Client: A tryptophan on a helix stands out in the site I want to bind, on a bacterial zinc ribbon domain-containing protein.

The target sequence is: MSTNTATCESCSMPIETGRYCEYCTDEYGALQDFDTRFAAMVSWQQRSNPGQSRAEAEAQTREFMSGMPAWRDHPALR

My starting nanobody is: QVQLVESGGGVVQPGRSLRLSCAASGFTGIIAFMGWYRQAPGKQRELVASIHIFADVINYADSVKGRFTISRDNSKNTMYLQMNSLKPEDTAVYYCATSSSGNYDNNLYWGQGTQVTVSS

Co-folded model of the target and the binder:
Amino acid sequence: MSTNTATCESCSMPIETGRYCEYCTDEYGALQDFDTRFAAMVSWQQRSNPGQSRAEAEAQTREFMSGMPAWRDHPALR
Amino acid sequence: QVQLVESGGGVVQPGRSLRLSCAASGFTGIIAFMGWYRQAPGKQRELVASIHIFADVINYADSVKGRFTISRDNSKNTMYLQMNSLKPEDTAVYYCATSSSGNYDNNLYWGQGTQVTVSS
């Protein structure tokens, strides 16, 4: 009953409605483009892990996005 | 087999502390979201605290801000909830929940829960 929680197809954040969370959408509610979302995810990861190199943060972000429905078939991840 | 195992629950008096642990195993890919939820008798399950490594967000329910702290092991397979200044209204079953890019199925994976009881 209360255990059914949908998740964002871009970043896996729990959501109430739709396919994407507020962090992955623009002001119109549309999914951000790949470059925008990728840059944001890398930036936030680096702020949380100051000792992590940019290259490490990018690699981890690509691995994550490669598994997500919004991104896994995106040309930038091929 | 994906699995989440909570531990650290128990019966304590008001004002005391407990530390909950959640060990995740069997997941592939990267675990981005981890959260603690709780459900008291007759109430709906509510988010208590969560952390997300790709959104710069650590969330706390208003009722626990300043008292509870969520943290995550550097290995990223274990998270903790430090619960200080416990109150009777914190009595609930506490569940951990997560999602990963390797096991994504448009839902959270849930543990079985650990009981926390705060009573005088």

Consultant: The structures are computed, and each swap's effect is inferred from how a prediction rates the interface, so nothing here is measured. Numbering runs sequentially along each chain, with no antibody scheme.

Of the nanobody's three binding loops, CDR2 sits by that tryptophan, target Trp44. CDR1 touches target Met13, Pro14 and Phe64, while CDR3 stretches from target Thr5 and Thr7 across to Met68. Each candidate is made from, and compared with, the best design so far, the incumbent.

Client: What happens with F54Y, S99M and Y104M?

Consultant: The calculation strongly disfavors them. Originally, binder Phe54 nestles among target Met41, Gln45, Thr61 and Phe64, Ser99 grazes target Ser12, and Tyr104 hydrogen-bonds to target Thr7 and Cys8. The candidate cannot be placed reliably, so contacts cannot explain the result.

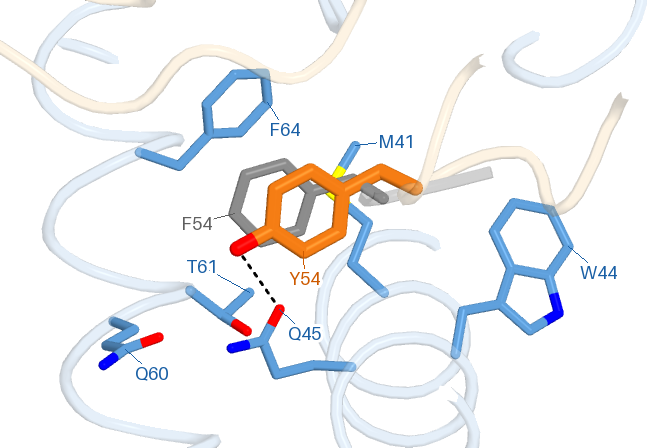
F54Y is shown near target Met41, Gln45 and Phe64, with the old side chain gray, the new one orange and target residues blue. Each close-up shows one of several predicted models, with close polar atoms joined by dashes; the text counts only contacts that most of the models share.

Client: And S99R with N106E, in CDR3?

Consultant: Predicted affinity decreases. The new arginine hydrogen-bonds to target Thr7, as does the glutamate's backbone, but binder Tyr104 and Asn107 each lose a hydrogen bond. The longer side chains may unsettle their neighbors.

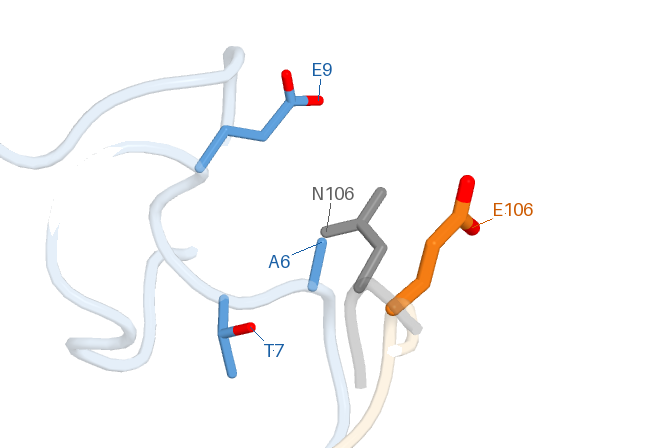
N106E appears beside target Ala6, Thr7 and Glu9.

Client: What about Y104W alone?

Consultant: Predicted affinity is about unchanged. Tryptophan keeps a hydrogen bond to target Thr7, still lies against target Ser12, Met68 and Pro69, and adds Glu9, but drops tyrosine's bonds to the target backbone. Gains and losses may cancel. Tyrosine stays.

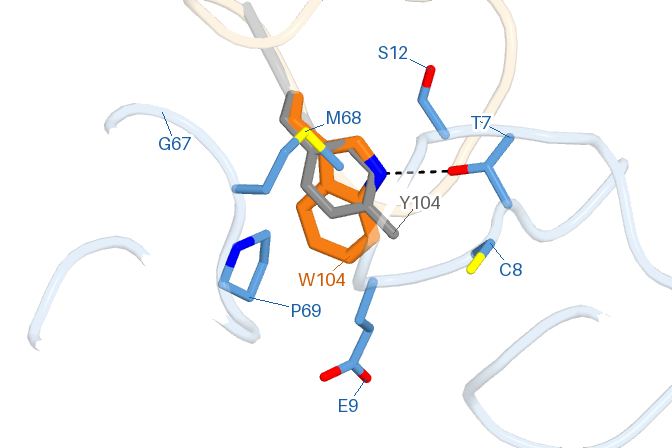
Y104W is drawn with target Thr7, Glu9, Met68 and Pro69.

Client: How do H52K, V57I and Y104L fare?

Consultant: They are predicted to destabilize the complex. Lysine loses histidine's hydrogen bond to the backbone of target Cys11, isoleucine loses valine's contact with target Tyr23, and leucine merely brushes target Arg72. Any of these could contribute.

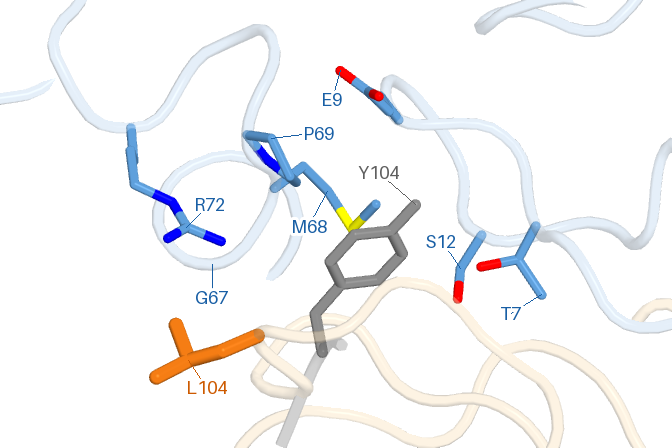
Y104L is shown with target Thr7, Met68 and Arg72.

Client: Suppose CDR3 takes S99K, S101Q and Y104P?

Consultant: That candidate is disfavored. Lysine rests against target Thr7 and Ser12, and glutamine keeps serine's contacts with target Phe64, Gly67 and Met68. Proline makes no lasting contact, so losing the tyrosine ring is one plausible cause.

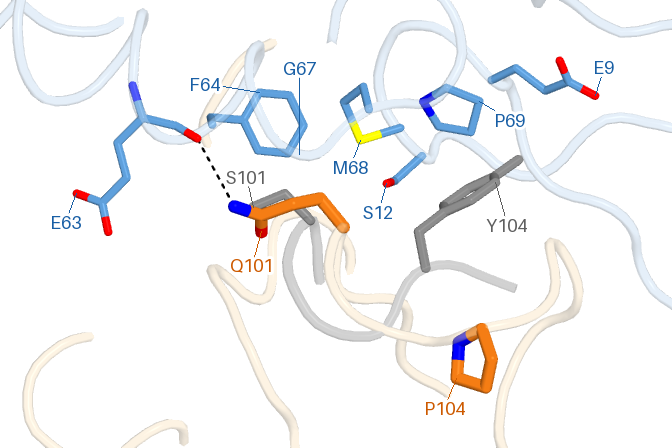
S101Q and Y104P appear with target Ser12, Phe64 and Met68.

Client: What does A55I do in CDR2?

Consultant: Predicted affinity increases, making this the incumbent. Alanine hardly reaches the target, whereas isoleucine fits against target Cys11, Met13 and Tyr23, and its backbone hydrogen-bonds to target Trp44. The larger hydrophobic side chain probably fills spare room, outweighing the hydrogen bonds binder Tyr104 loses.

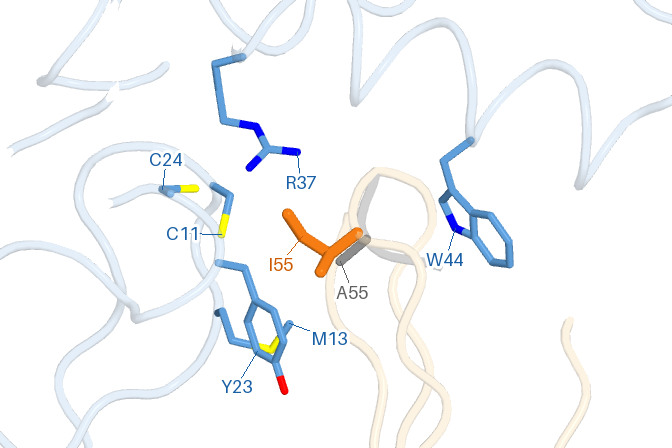
A55I is drawn among target Cys11, Met13, Tyr23 and Trp44.

Client: And H52V, nearby?

Consultant: Predicted affinity decreases sharply. In the incumbent, binder His52 hydrogen-bonds to the backbone of target Cys11 and, through its own backbone, to target Trp44. Valine keeps only the contact with target Met13. The position seems to need histidine's combination of a flat ring and hydrogen-bonding nitrogens.

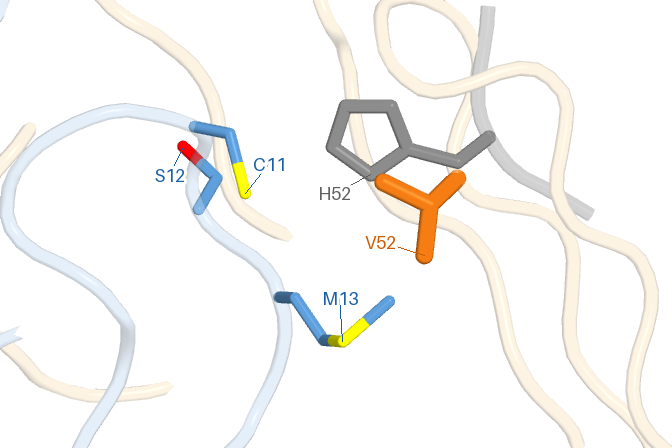
H52V is shown beside target Cys11, Ser12 and Met13.

Client: How about F33Y with I53T?

Consultant: The pair is favored by the calculation, and both carry forward. In CDR1, tyrosine covers target Met13 and Pro14 as phenylalanine does. Threonine, like isoleucine, only skims target Trp44 and Gln45. Binder Tyr104 regains hydrogen bonds to target Thr7, but the contacts do not reveal which swap helps.

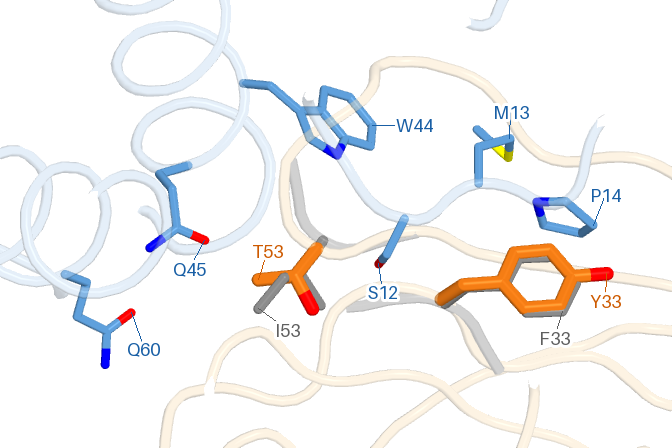
F33Y and I53T appear with target Met13, Pro14, Trp44 and Gln45.

Client: What comes of S99G?

Consultant: The calculation is essentially indifferent, so serine stays. Glycine gives up the hydrogen bonds to target Ser12, while the backbones of binder Ser100 and Gly102 bond to target Ser12 and Gly67, respectively. A more flexible loop may compensate.

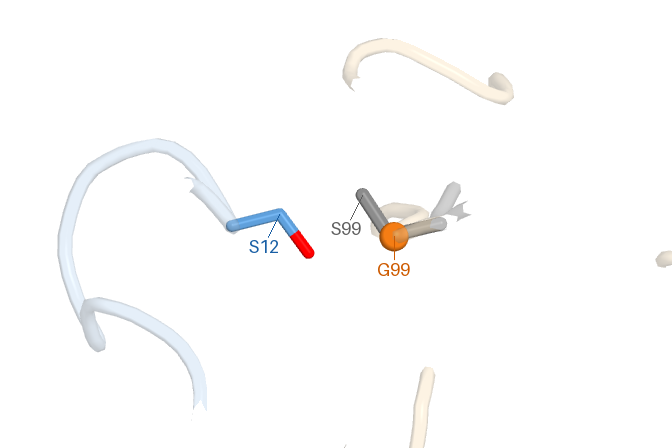
S99G is drawn next to target Ser12.

Client: And H52R, N106G and N107L together?

Consultant: They are predicted to destabilize the complex greatly. Arginine touches target Met13 and Tyr23 but loses both of histidine's hydrogen bonds. Glycine holds target Thr7 through its backbone, while leucine loses asparagine's bond to target Thr5. Given H52V, replacing histidine is a likely contributor.

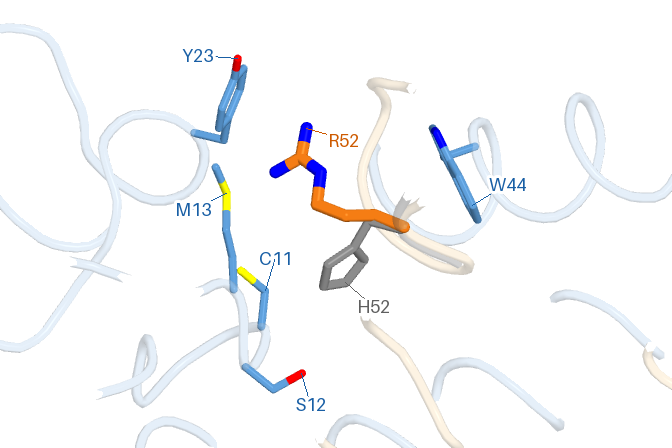
H52R is shown with target Cys11, Met13, Tyr23 and Trp44.

Client: What about F54M, N106G and Y109F?

Consultant: Predicted affinity decreases. Methionine keeps most of phenylalanine's partners but misses target Gln60. Glycine again bonds to target Thr7, and neither ring at binder position 109 makes steady contact. Perhaps a flexible chain fills the pocket less well than a rigid ring.

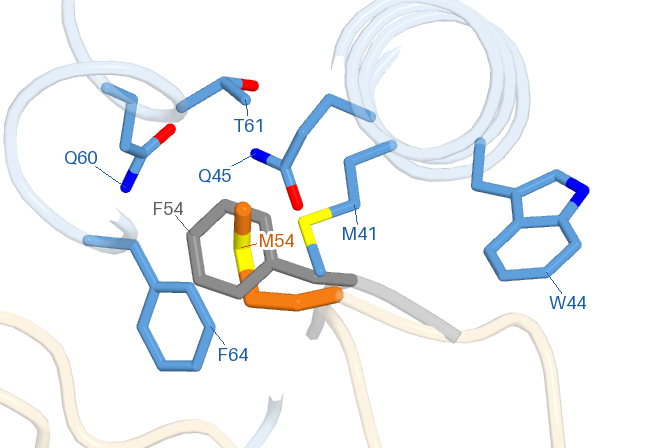
F54M appears among target Met41, Gln45, Gln60 and Phe64.

Client: How does the candidate with H52F, F54L and N107L compare?

Consultant: It is heavily disfavored. Binder Phe52 touches only target Met13, Leu54 retains only target Phe64, and Leu107 trades the bond to target Thr5 for contact with Asn4. A ring alone may not replace histidine, though the other swaps cloud that inference.

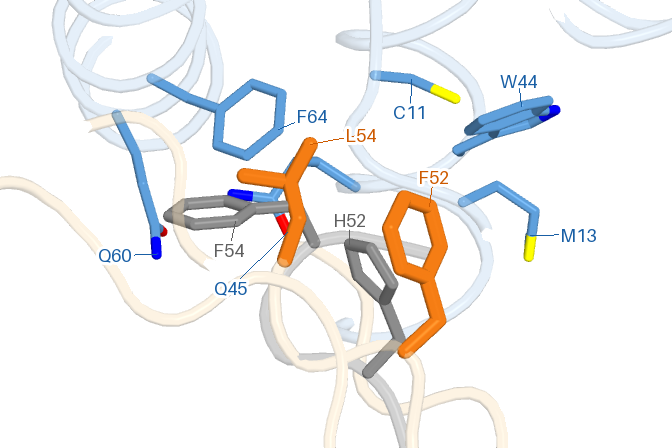
F54L and H52F are shown near target Cys11, Met13 and Phe64, with the old binder laid onto the new pose.

Client: And F54Q, D56I and N106V?

Consultant: There is a large decrease in predicted affinity. Glutamine hydrogen-bonds to target Gln60 but gives up most of the ring's packing. Isoleucine cannot form aspartate's salt bridge to target Arg47, while valine's backbone still holds target Thr7. The CDR2 losses seem the likelier causes.

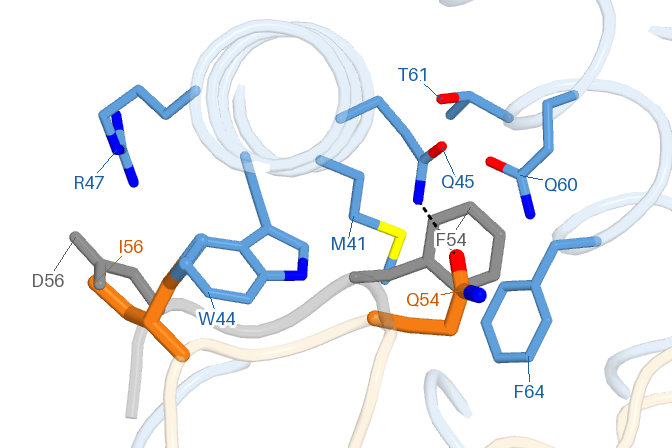
F54Q and D56I are drawn with target Trp44, Arg47, Gln60 and Phe64.

Client: What of D56L with Y109N?

Consultant: The calculation disfavors them. Leucine still leans on target Trp44 but has no charge to pair with target Arg47. Binder position 109 makes no lasting contact either way, which points to the salt bridge, although an indirect effect of Y109N remains possible.

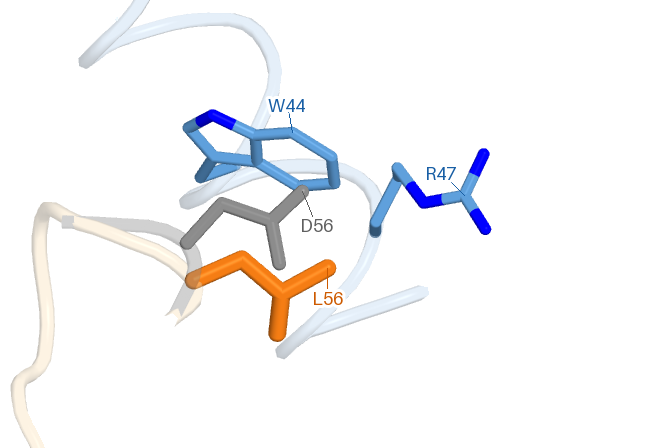
D56L appears beside target Trp44 and Arg47.

Client: Suppose F54Y is paired with N107E?

Consultant: This is predicted to destabilize the complex. Tyrosine occupies phenylalanine's pocket and adds a hydrogen bond to target Gln60, but glutamate loses the bond to target Thr5, and binder Tyr104 loses its bonds to target Thr7. Either swap could be responsible.

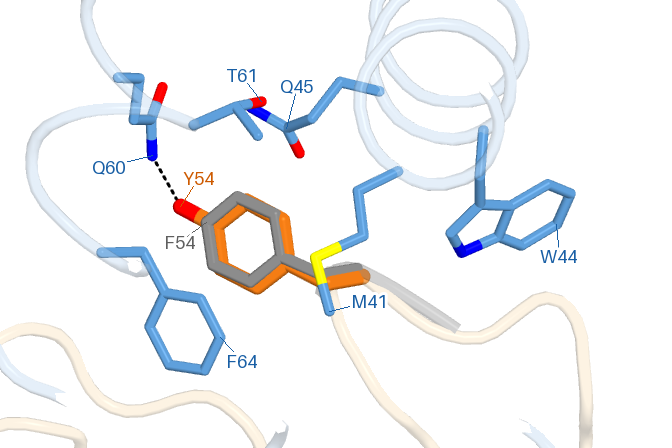
F54Y is shown among target Met41, Gln60, Thr61 and Phe64.

Client: And N107Y by itself?

Consultant: Predicted affinity holds roughly level, and the incumbent stays. Tyrosine exchanges asparagine's hydrogen bond for packing along target Asn4, Thr5 and Ala6, apparently an even trade.

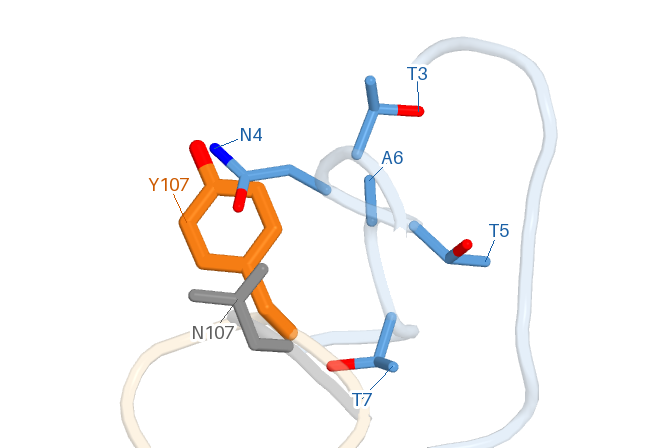
N107Y is drawn alongside target Asn4, Thr5 and Ala6.

Client: What happens with A32V, T53I and S101R?

Consultant: They are strongly disfavored. Valine keeps alanine's contact with target Phe64, and isoleucine's backbone bonds to target Trp44. However, arginine loses serine's contacts with target Gly67 and Met68, and binder Ile30 comes away from target Glu63 and Phe64. Extra bulk may crowd this helix.

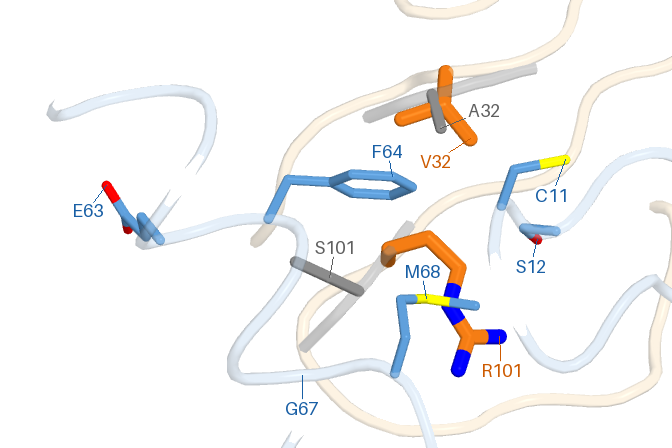
S101R and A32V appear near target Glu63, Phe64, Gly67 and Met68.

Client: How about T53S, S99G and N107Y?

Consultant: The trio is predicted to stabilize the complex and becomes the incumbent. Where threonine only skims the target, serine's backbone hydrogen-bonds to target Gln45. Tyrosine again lies along target Asn4 to Ala6, and with glycine the CDR3 backbone again bonds to target Ser12 and Gly67. Those two swaps are each neutral alone, so the gain may come from T53S or from the combination.

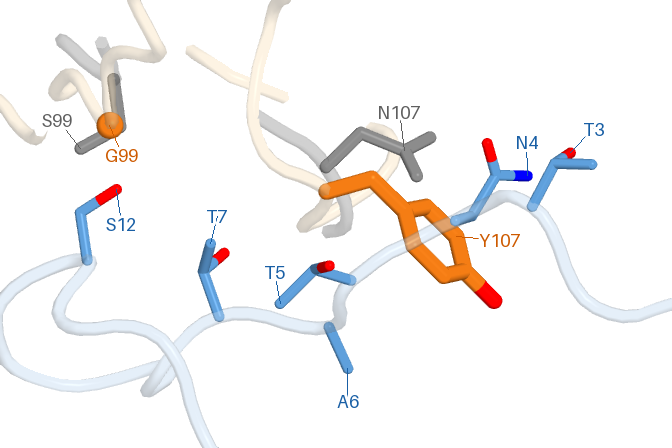
N107Y and S99G are shown with target Asn4, Thr5, Ala6 and Ser12.

Client: And G99L, S101T and Y107F?

Consultant: Predicted affinity decreases. Leucine adds packing against target Thr7, Ser12 and Pro14, threonine loses target Gly67, and phenylalanine shifts toward target Ser2 and Thr3. Backbone bonds from CDR3 to target Ser12, Gly67 and Thr7 are lost, suggesting that the loop is displaced.

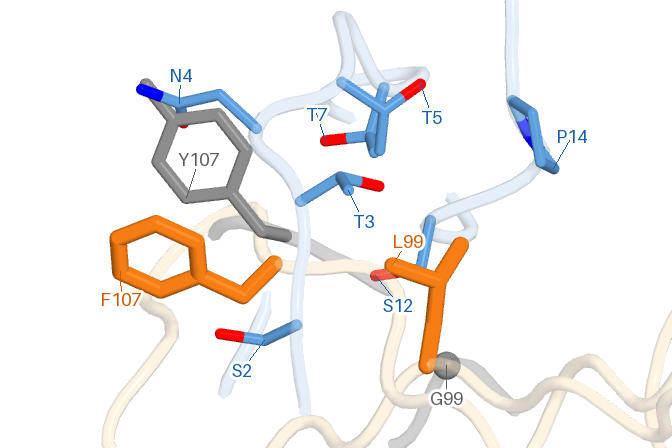
Y107F and G99L are drawn near target Thr3, Asn4, Ser12 and Pro14, with the old binder laid onto the new pose.

Client: Which design comes out best overall?

Consultant: The one carrying F33Y, I53S, A55I, S99G and N107Y. The calculation strongly favors it over the start, and its interface is predicted with confidence.

Its sequence is: QVQLVESGGGVVQPGRSLRLSCAASGFTGIIAYMGWYRQAPGKQRELVASIHSFIDVINYADSVKGRFTISRDNSKNTMYLQMNSLKPEDTAVYYCATGSSGNYDNYLYWGQGTQVTVSS

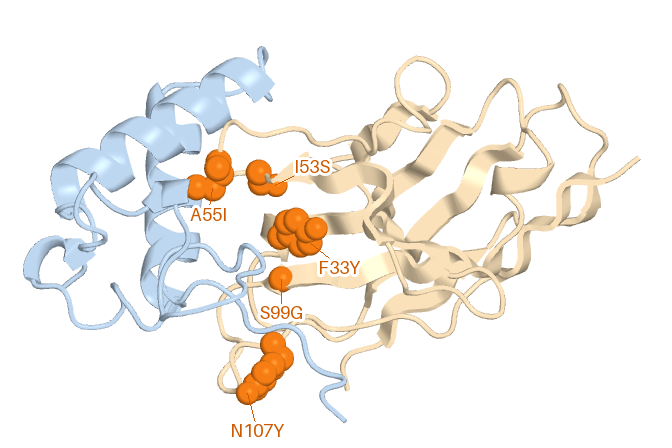
The whole final complex shows the target in pale blue and the binder in pale orange, with side chains that differ from the start as orange spheres.

Client: So what does this target want from a binder?

Consultant: The predictions favor a closely fitted CDR2. Single swaps give the clearest evidence: histidine at binder position 52, bonding to the backbone of target Cys11, and hydrophobic isoleucine at 55, against target Met13 and Tyr23. Combined swaps suggest keeping phenylalanine at binder position 54, in the pocket by target Phe64, and a negative charge at 56, opposite target Arg47.

Elsewhere in the binder, the favored design has an aromatic ring at 33 and small residues at 32, 53, 99 and 101, which may let its backbone approach the target. Position 104 accepts tyrosine or tryptophan, and 107 accepts asparagine or tyrosine.

The predictions argue against replacing binder His52 and, less directly, against replacing its Phe54 or Asp56, removing the aromatic ring at 104, or adding bulk at 99 and 101. Several disfavored candidates gain contacts, so weigh each new contact against what its neighbors lose.